How does a small protein cover a surface where oily patches lie among charged side chains? That is the problem posed by this site on a core-binding (CB) domain-containing protein from Mycobacteriaceae. Its helices present leucines, valine and methionine alongside threonines, tyrosines and several arginines, so a partner has to bury nonpolar surface without stranding polar groups.

Target sequence: MAGRPSLRIGQHGKITRKYLGGGIWLAQCRFRDTDGVTRRVQRLGPPDEHDKYGKLAADALIEGLADRRPPSGADSIGLETLVMTLVDQHIERLAEDGRSARTLDTYRYTATKLTKFMAGVKVGEASAARLDAALRSMRTAHGAVMARQSRTLLRGALQLAVLNNVLGANPVRDVQSIKSKEQPKGAQAPTADQLRELLAKLRASEKAVNAT

Starting design, a 66-residue minibinder with three helices: EEFTEREEEELLEGLAEKMEKSGKSLAELLGLDPDDPDERKQIADLHMMIDIAMLGAEEAAEEAAQ

Folding the sequences together gives this model.
């Protein structure tokens, strides 16, 4: 993709600063308003001969955006924050870090499935036991590879809570996985029957979870 | 009896190899109807599971670097 990423509602783009003389700076950025329209927003900073980089103007711009931004849990991580909100934030940070679209697609897909077992769980409720129960449910419903990826997502998400001093340690570290006895890998391609069995297990597990 | 993680990875990797070598879609290989909503969902789920399995080595390397 050659263009800039689209802004989310309440998000601003890169803040640029232009010196106007006399210690005065102009700060500007793009901002996506609550009506879904992206607009250019700008603010003059106060005169200050010591402000060599336009910080006062940038700060004034950011302060002004608060009145235009809807309330968001993303800006205030606490014990009441939903774990799945942190998973979404973690995935967005990975996207900003340049992870491939293929990788991000798998994370978003897994997060969608994980939500069924983690909906409503707050950071303060995310004990190792609660996380283990959700991961076991993921393994039963969606298989081992998706449960493994769910653990990776939960670890990254709850690390944000650790970095923000909401948790003292990441509880995912204490989650035990169910391990099967390792067997020597046979040099065998999967048979048609093994593939049908995998598909049948996935179909049966999903119907039980969905309760349709 | 559940597949182990290793067994599941081997099955998914093998399915990807069969698709590549045969040029057939998942629907063709498994006899699924992509116009049936339930079977279309199964096809999409399986595509994602294959992608997760094929990315597993990359994810393990990234975790080791943290």
């Amino acid at each position: 993709m050659a263009g800039r990423p689209s802004l989310r509602i309440g998000q601003h783009g890169k803040i640029t600063r232009k010196y106007l003389g006399g210690g005065i700076w102009l700060a500007q950025c793009r901002f996506r308003d609550t009506d879904g329209v992206t607009r250019r927003v700008q603010r003059l900073g106060p005169p200050d001969e010591h402000d060599k980089y336009g910080k006062l103007a940038a700060d004034a711009l950011i302060e002004g955006l608060a009145d235009r931004r809807p309330p968001s849990g993303a800006d205030s991580i606490g014990l009441e924050t939903l774990v799945m909100t942190l998973v979404d934030q973690h995935i967005e940070r990975l996207a900003e870090d340049g992870r491939s679209a293929r990788t991000l697609d798998t994370y978003r897909y897994t997060a969608t499935k994980l939500t069924k077992f983690m909906a409503g769980v707050k950071v303060g409720e995310a004990s190792a036991a609660r996380l283990d129960a959700a991961l076991r449910s993921m393994r039963t419903a969606h298989g081992a590879v998706m449960a493994r990826q769910s653990r990776t997502l939960l670890r990254g998400a709850l690390q944000l809570a650790v970095l923000n001093n909401v948790l003292g340690a990441n509880p995912v570290r204490d989650v035990q996985s169910i391990k099967s006895k390792e067997q020597p890998k046979g040099a065998q391609a999967p048979t048609a029957d093994q593939l049908r069995e995998l598909l049948a297990k996935l179909r049966a597990s999903e119907k039980a979870v969905n309760a349709t | 009896e559940e597949f182990t993680e290793r067994e599941e990875e081997e099955l998914l990797e093998g399915l990807a190899e069969k698709m590549e070598k045969s040029g057939k879609s998942l629907a063709e290989l498994l006899g699924l109807d992509p116009d049936d909503p339930d079977e279309r969902k199964q096809i999409a789920d399986l595509h994602m599971m294959i992608d997760i399995a094929m990315l597993g080595a990359e994810e393990a390397a990234e975790e080791a670097a943290q």

Every effect described here comes from comparing computed assessments of predicted interfaces, so neither structures nor outcomes are measured. Mutations always refer to the binder. Each mutant is built on and compared with the baseline, the best design so far, and its mutations are carried forward only where stated.

What does E8D/K41E do? In helix 1, binder E8 rests against target G143, A144 and V145 and hydrogen-bonds to the backbone there. In helix 3, binder K41 pairs with target E206, close to target K113.

Prediction: The mutant is predicted to bind worse. Neither new residue keeps a steady contact, and binder F3 loses its bond to target R139. Aspartate may be too short to reach the backbone, and the charge reversal removes a salt bridge, so either could be responsible.

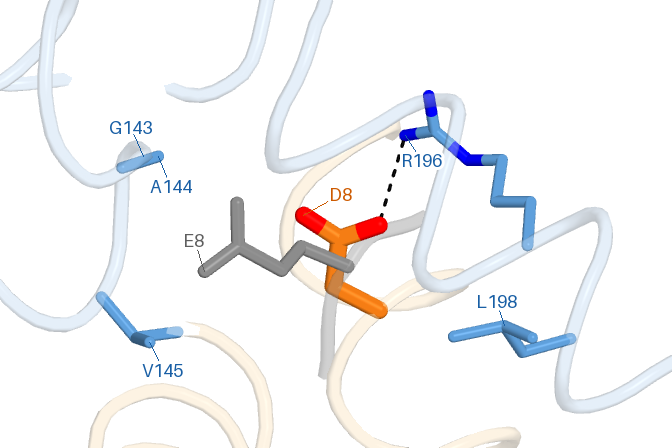
E8D, with the old side chain in gray, the new one in orange, and target residues including G143, A144 and V145 in blue. The close-ups each come from a single predicted structure, whose polar contacts are dashed; the discussion ignores those that don't recur across predictions.

How does M48V/E62V fare? Both sit in helix 3, where M48 lies against target D105, T106 and Y109, and E62 forms a salt bridge with target R99.

Prediction: Predicted binding is sharply reduced, and the binder cannot be placed reliably. Valine is shorter than methionine and less comfortable in a helix, so two valines may cost both reach and helical stability.

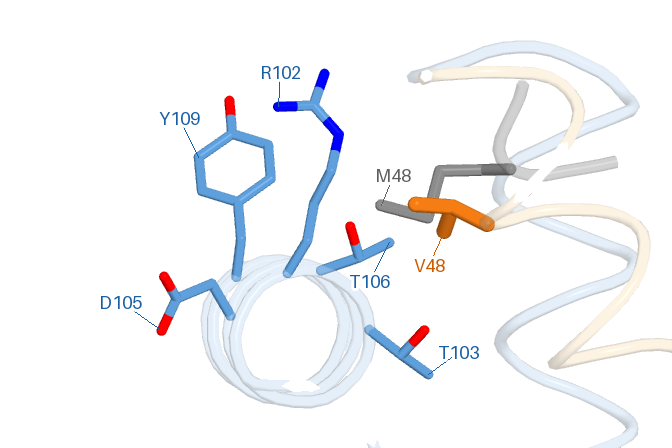
M48V beside target D105, T106 and Y109.

What about E10L/L12W in helix 1? Binder E10 only grazes target K185, while L12 touches target V145 and L198.

Prediction: This mutant comes out ahead in the prediction and becomes the baseline. W12 settles against target L195 and L198, whereas L10 has no lasting partner. Binder E59 also gains a hydrogen bond to target Y107. The broad indole ring plausibly covers the leucine patch better, although neither mutation is tested alone.

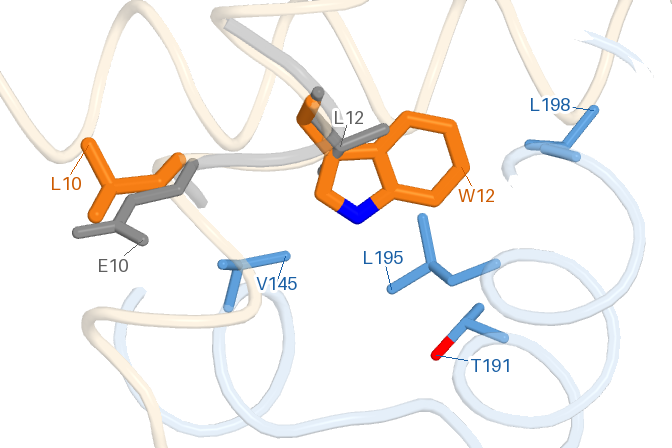
L12W and E10L with target V145, T191, L195 and L198, the old binder overlaid on the new pose.

What follows from E5T/I52S? In helix 1, E5 touches target A144 and pairs with target R148. In helix 3, I52 nestles among target T106, Y109, V145, M146 and Q149.

Prediction: The pair is predicted to bind much worse, with no dependable docking arrangement. Serine probably leaves isoleucine's niche underfilled, while threonine cannot supply the charge for the salt bridge.

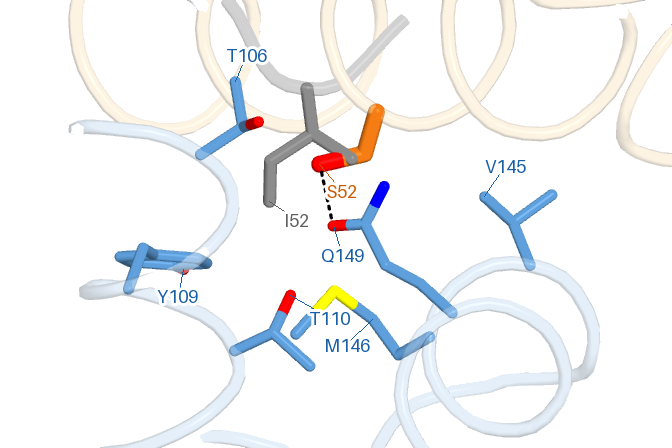
I52S among target T106, Y109, V145, M146 and Q149.

How does the interface respond to E1S/M48I/I52R? Binder E1, in the opening loop, has no regular partner. M48 meets target T106 and Y109, and I52 occupies the adjoining niche.

Prediction: The mutant falls far behind in the prediction, and its position on the target is uncertain. A long, charged arginine seems ill suited to a niche lined partly by valine and methionine, though branching at binder position 48 may also matter.

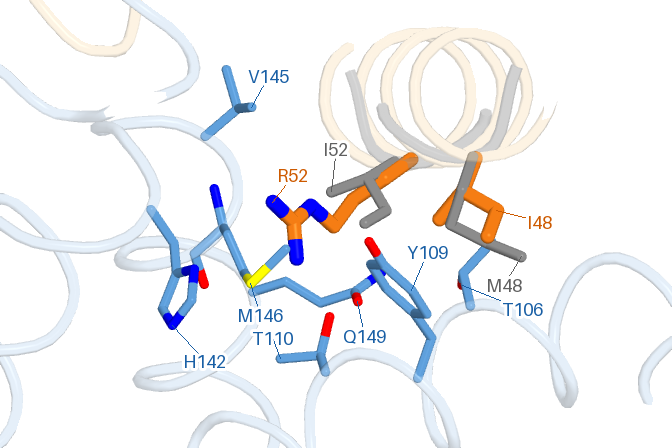
I52R and M48I overlaid on the baseline pose, near target T106, Y109, V145 and M146.

What is the effect of F3E/D45N/I52V? Loop residue F3 makes a backbone hydrogen bond with target R139, D45 in helix 3 hydrogen-bonds to target Y109, and I52 sits between that tyrosine and target V145.

Prediction: Predicted binding is greatly reduced, and no trustworthy complex emerges. Even trimming one carbon from I52 might loosen its fit, but the lost aromatic ring and altered charges are also candidates.

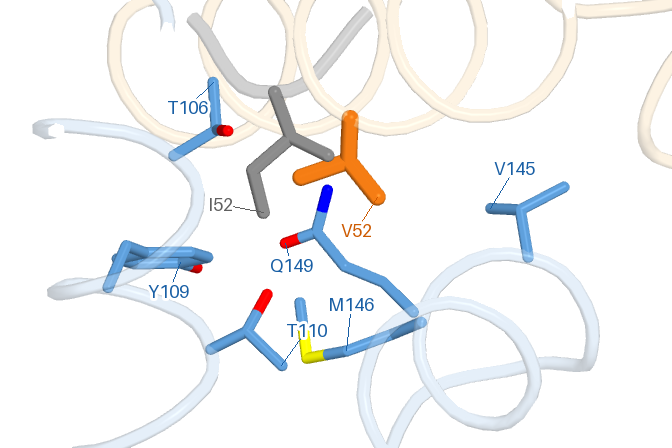
I52V with target T106, Y109, V145 and Q149.

Where does E8W/M48Y land? Binder E8 lies along target G143 to V145 and bonds to the backbone of target A144, while M48 leans on target T106 and Y109.

Prediction: It lands far behind in the prediction, without a reliable binding mode. Tryptophan cannot accept hydrogen bonds as a carboxylate does, and either new ring may crowd its surroundings.

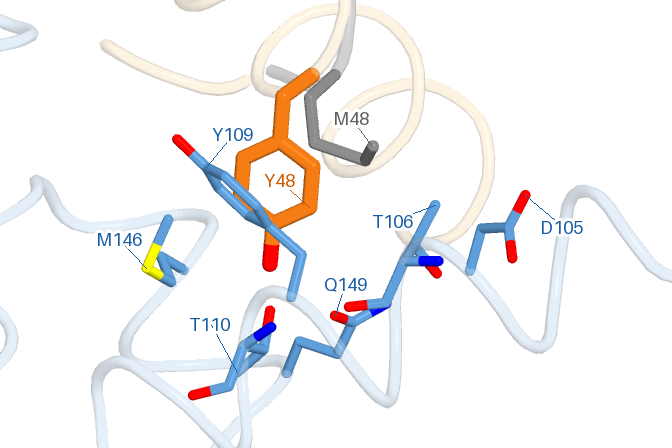
M48Y overlaid on the baseline pose, beside target D105, T106 and Y109.

What happens with F3A/L15F/E63W? Binder F3 has its backbone bond with target R139, L15 in helix 1 makes no consistent contact, and E63 in helix 3 pairs with target R155.

Prediction: Predicted binding is reduced, and the binder shifts. F15 reaches target L199 and L202, and W63 lies against target R155, but A3 loses touch and binder E2 gives up its salt bridge to target R139. The added packing apparently fails to repay the lost polar interactions.

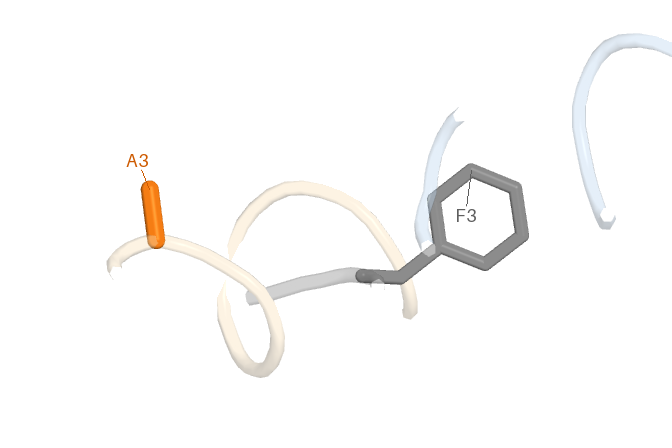
F3A, with no target residue near enough to be drawn.

What comes of F3L/E8K/L29H? Binder F3 and E8 hydrogen-bond to target R139 and A144 respectively, while L29 in helix 2 has no stable contact with the target.

Prediction: This combination is predicted to bind far worse, and its placement is unresolved. Lysine at position 8 is a reasonable suspect, since it replaces a hydrogen-bond acceptor with a positive charge, but the other mutations cannot be cleared.

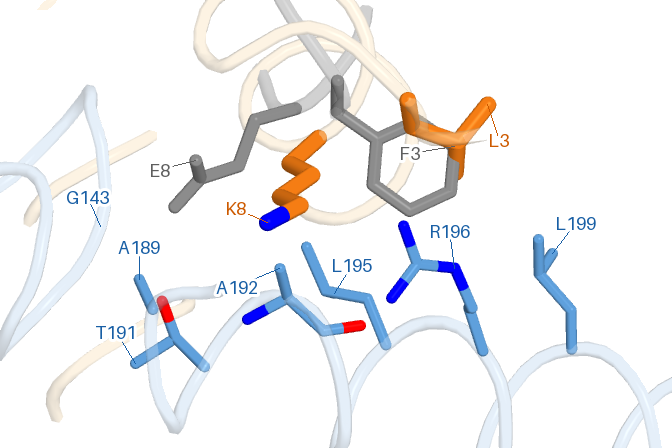
E8K and F3L overlaid on the baseline pose, with target G143, L195, R196 and L199.

How does T4E/E8Y compare? Loop residue T4 just brushes target R139, and E8 holds the target's G143 to V145 segment.

Prediction: There is a large reduction in predicted binding. The binder moves, Y8 lies against target L198 instead, and E4 finds no steady partner. This suggests that nonpolar contact is a poor substitute for glutamate's backbone bond.

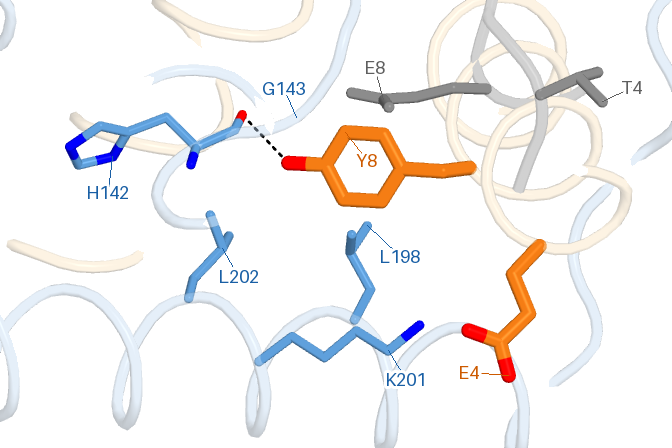
E8Y and T4E with target G143, L198 and K201, the old binder overlaid on the new pose.

What does E9S/M48K/L55I change? In helix 1, E9 pairs with target R148. In helix 3, M48 touches target T106 and Y109, and L55 touches target T103 and Y107.

Prediction: Predicted binding is improved, and all three mutations enter the baseline. S9 only skims target V145, K48 forms a salt bridge with target D105 while still touching Y109, and I55 fits against target R102, T103 and T106. Binder W12 also reaches target L202. The new charge pair or isoleucine's fit may outweigh the lost salt bridge.

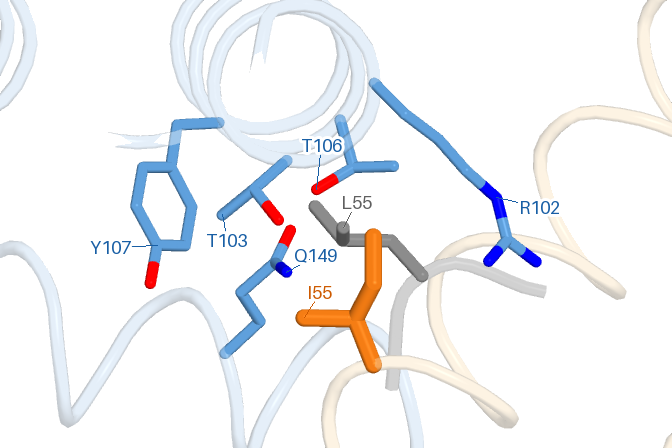
L55I among target R102, T103, T106 and Y107.

And L46A/K48M, both in helix 3? Binder L46 contacts target L199 and L202, while K48 engages target D105 and Y109.

Prediction: The mutant is predicted to bind better and takes over as the baseline. The restored M48 returns to target T106 and Y109, A46 makes no persistent contact, and binder L11 parts from target L198. Methionine may suit this spot better than lysine, or alanine may ease crowding, but the contacts do not clearly explain the gain.

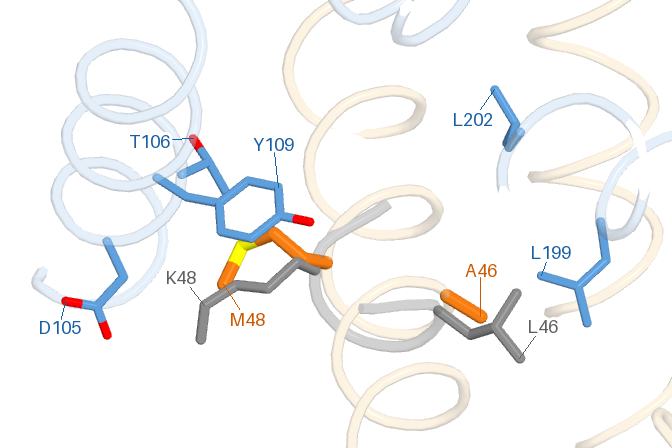
K48M and L46A with target D105, T106, Y109, L199 and L202.

What results from S9A/D45N? Binder S9 lightly touches target V145. D45 hydrogen-bonds to target Y109 and sits near the like charge of target E206.

Prediction: This one comes out behind in the prediction. A9 remains in glancing contact, N45 bonds to both target Y109 and E206, and binder K41 is no longer close to target K113. These changes look favorable, so the contacts leave the result unexplained.

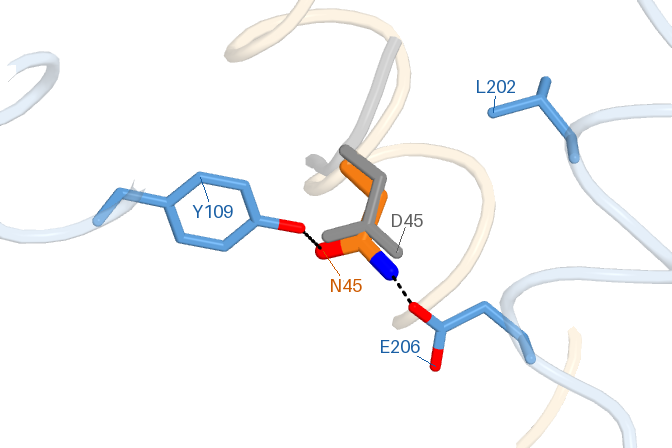
D45N beside target Y109, L202 and E206.

How does E5T/I55L perform? Binder E5 touches target A144 and pairs with target R148, while I55 meets target R102, T103 and T106.

Prediction: It is predicted to bind worse. T5 keeps the same neighbors without the salt bridge, L55 returns to target T103 and Y107, and binder F3 leaves target L198. Some packing is gained elsewhere, but the lost charge pair or the altered fit at position 55 presumably counts for more.

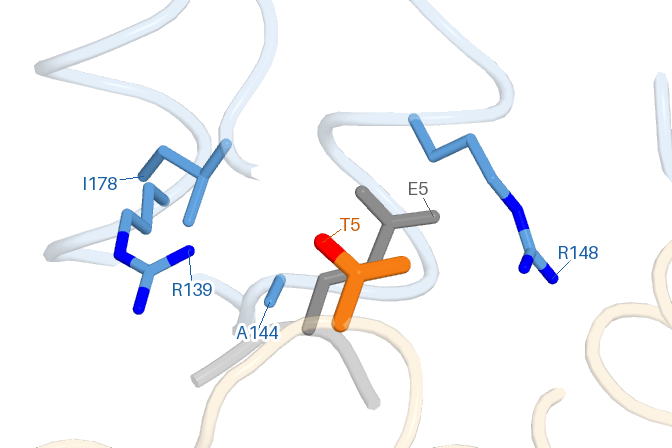
E5T near target R139, A144 and R148.

What if the mutations are E2G/E8I/M48W? Loop residue E2 pairs with target R139. E8 bonds to the backbone of target A144 and touches target G143, V145 and L198, while M48 rests on target T106 and Y109.

Prediction: Predicted binding drops steeply, leaving no well-defined complex. Two polar attachments are removed as a bulky ring is added, and any of these could contribute.

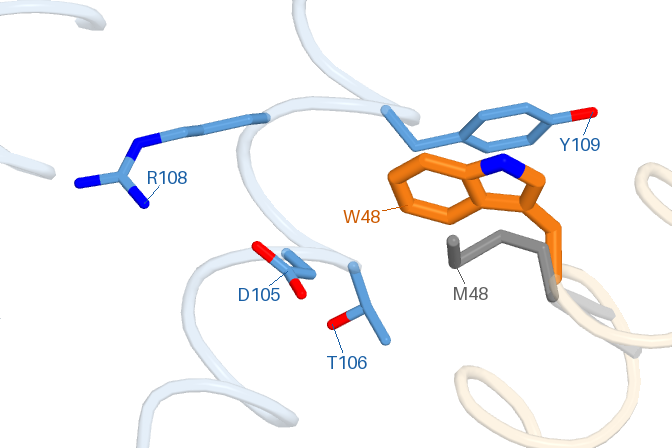
M48W overlaid on the baseline pose, beside target D105, T106, R108 and Y109.

What does E8M/Q42E bring? Binder E8 holds the backbone of target A144, and Q42 in helix 3 lies along target R203 and hydrogen-bonds to it.

Prediction: The mutant comes out far behind in the prediction. E42 gains a salt bridge to target R203 and M8 touches target L198 and K201, but binder E2 and F3 both release target R139. Glutamate at position 8 may help position the opening loop as well as helix 1.

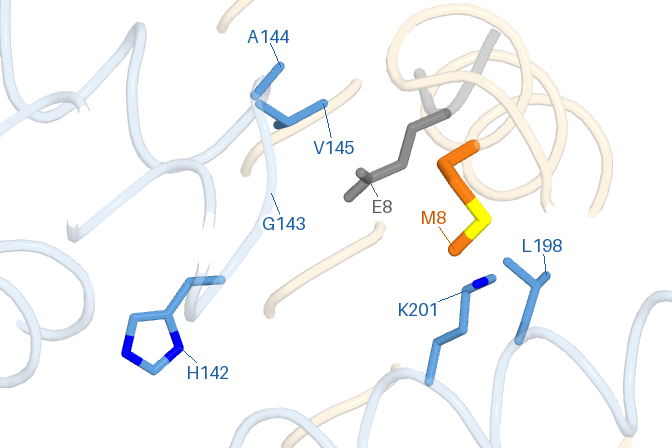
E8M with target G143, A144, V145, L198 and K201.

How does D45N/I52S turn out? Binder D45 hydrogen-bonds to target Y109, and I52 is surrounded by target T106, Y109, V145 and Q149.

Prediction: It is predicted to bind much worse, and no convincing placement is found. D45N accompanies a milder loss when paired with S9A, which points to the small, polar serine at position 52 as the likelier main cause.

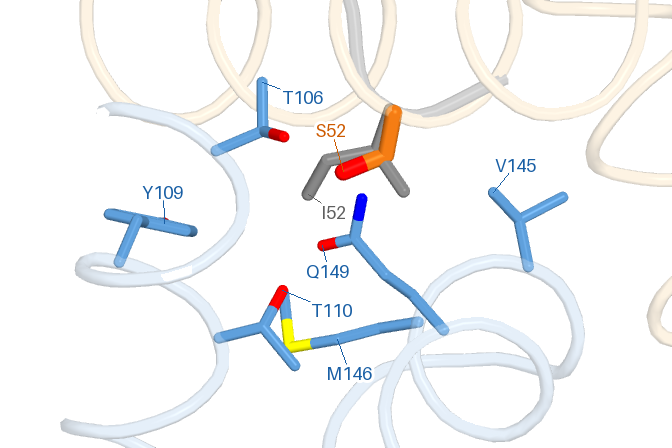
I52S beside target T106, Y109, V145 and Q149.

The best design overall is the baseline established by L46A/K48M. It differs from the start by E9S/E10L/L12W/L46A/L55I, is predicted to bind far better, and has a confidently modelled interface.

Final sequence: EEFTEREESLLWEGLAEKMEKSGKSLAELLGLDPDDPDERKQIADAHMMIDIAMIGAEEAAEEAAQ

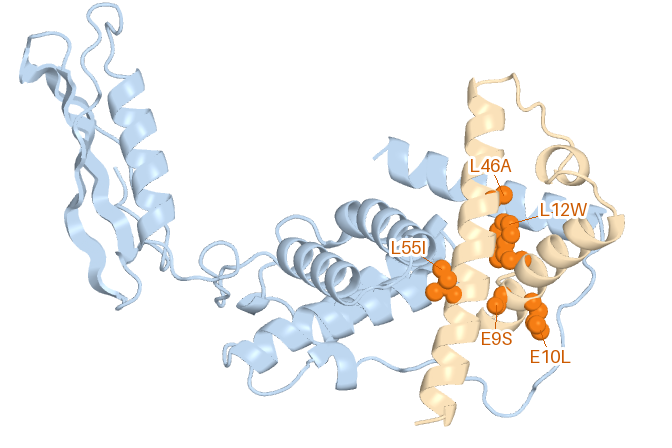
The whole final complex, with the target in pale blue, the binder in pale orange and side chains that differ from the start as orange spheres.

What, then, does this target want from a binder? Because mutations always come in groups, preferences at single positions are inferences. Along helix 3, the predictions favor isoleucine at 52 in the niche formed by target T106, Y109, V145 and Q149, a flexible, unbranched methionine at 48 (lysine is also tolerated), and isoleucine at 55. The target's leucine patch is covered by nonpolar side chains, with binder W12 on target L198 and L202, supported by binder L15 and L30.

Around this core, the predictions favor acidic residues with specific partners: binder E8 at the backbone of target A144, E2 at target R139, E5 at target R148 and D45 at target Y109. Binder D51 also pairs with target R102, though it is never varied. Small side chains suffice at binder positions 9 and 46.

The predictions argue most consistently against replacing binder E8 or I52, since every mutant that does so falls behind. Mutants with beta-branched or aromatic residues at 48 also fare poorly, and a new contact elsewhere appears a bad trade for the polar bonds that hold the binder's N-terminal end in place.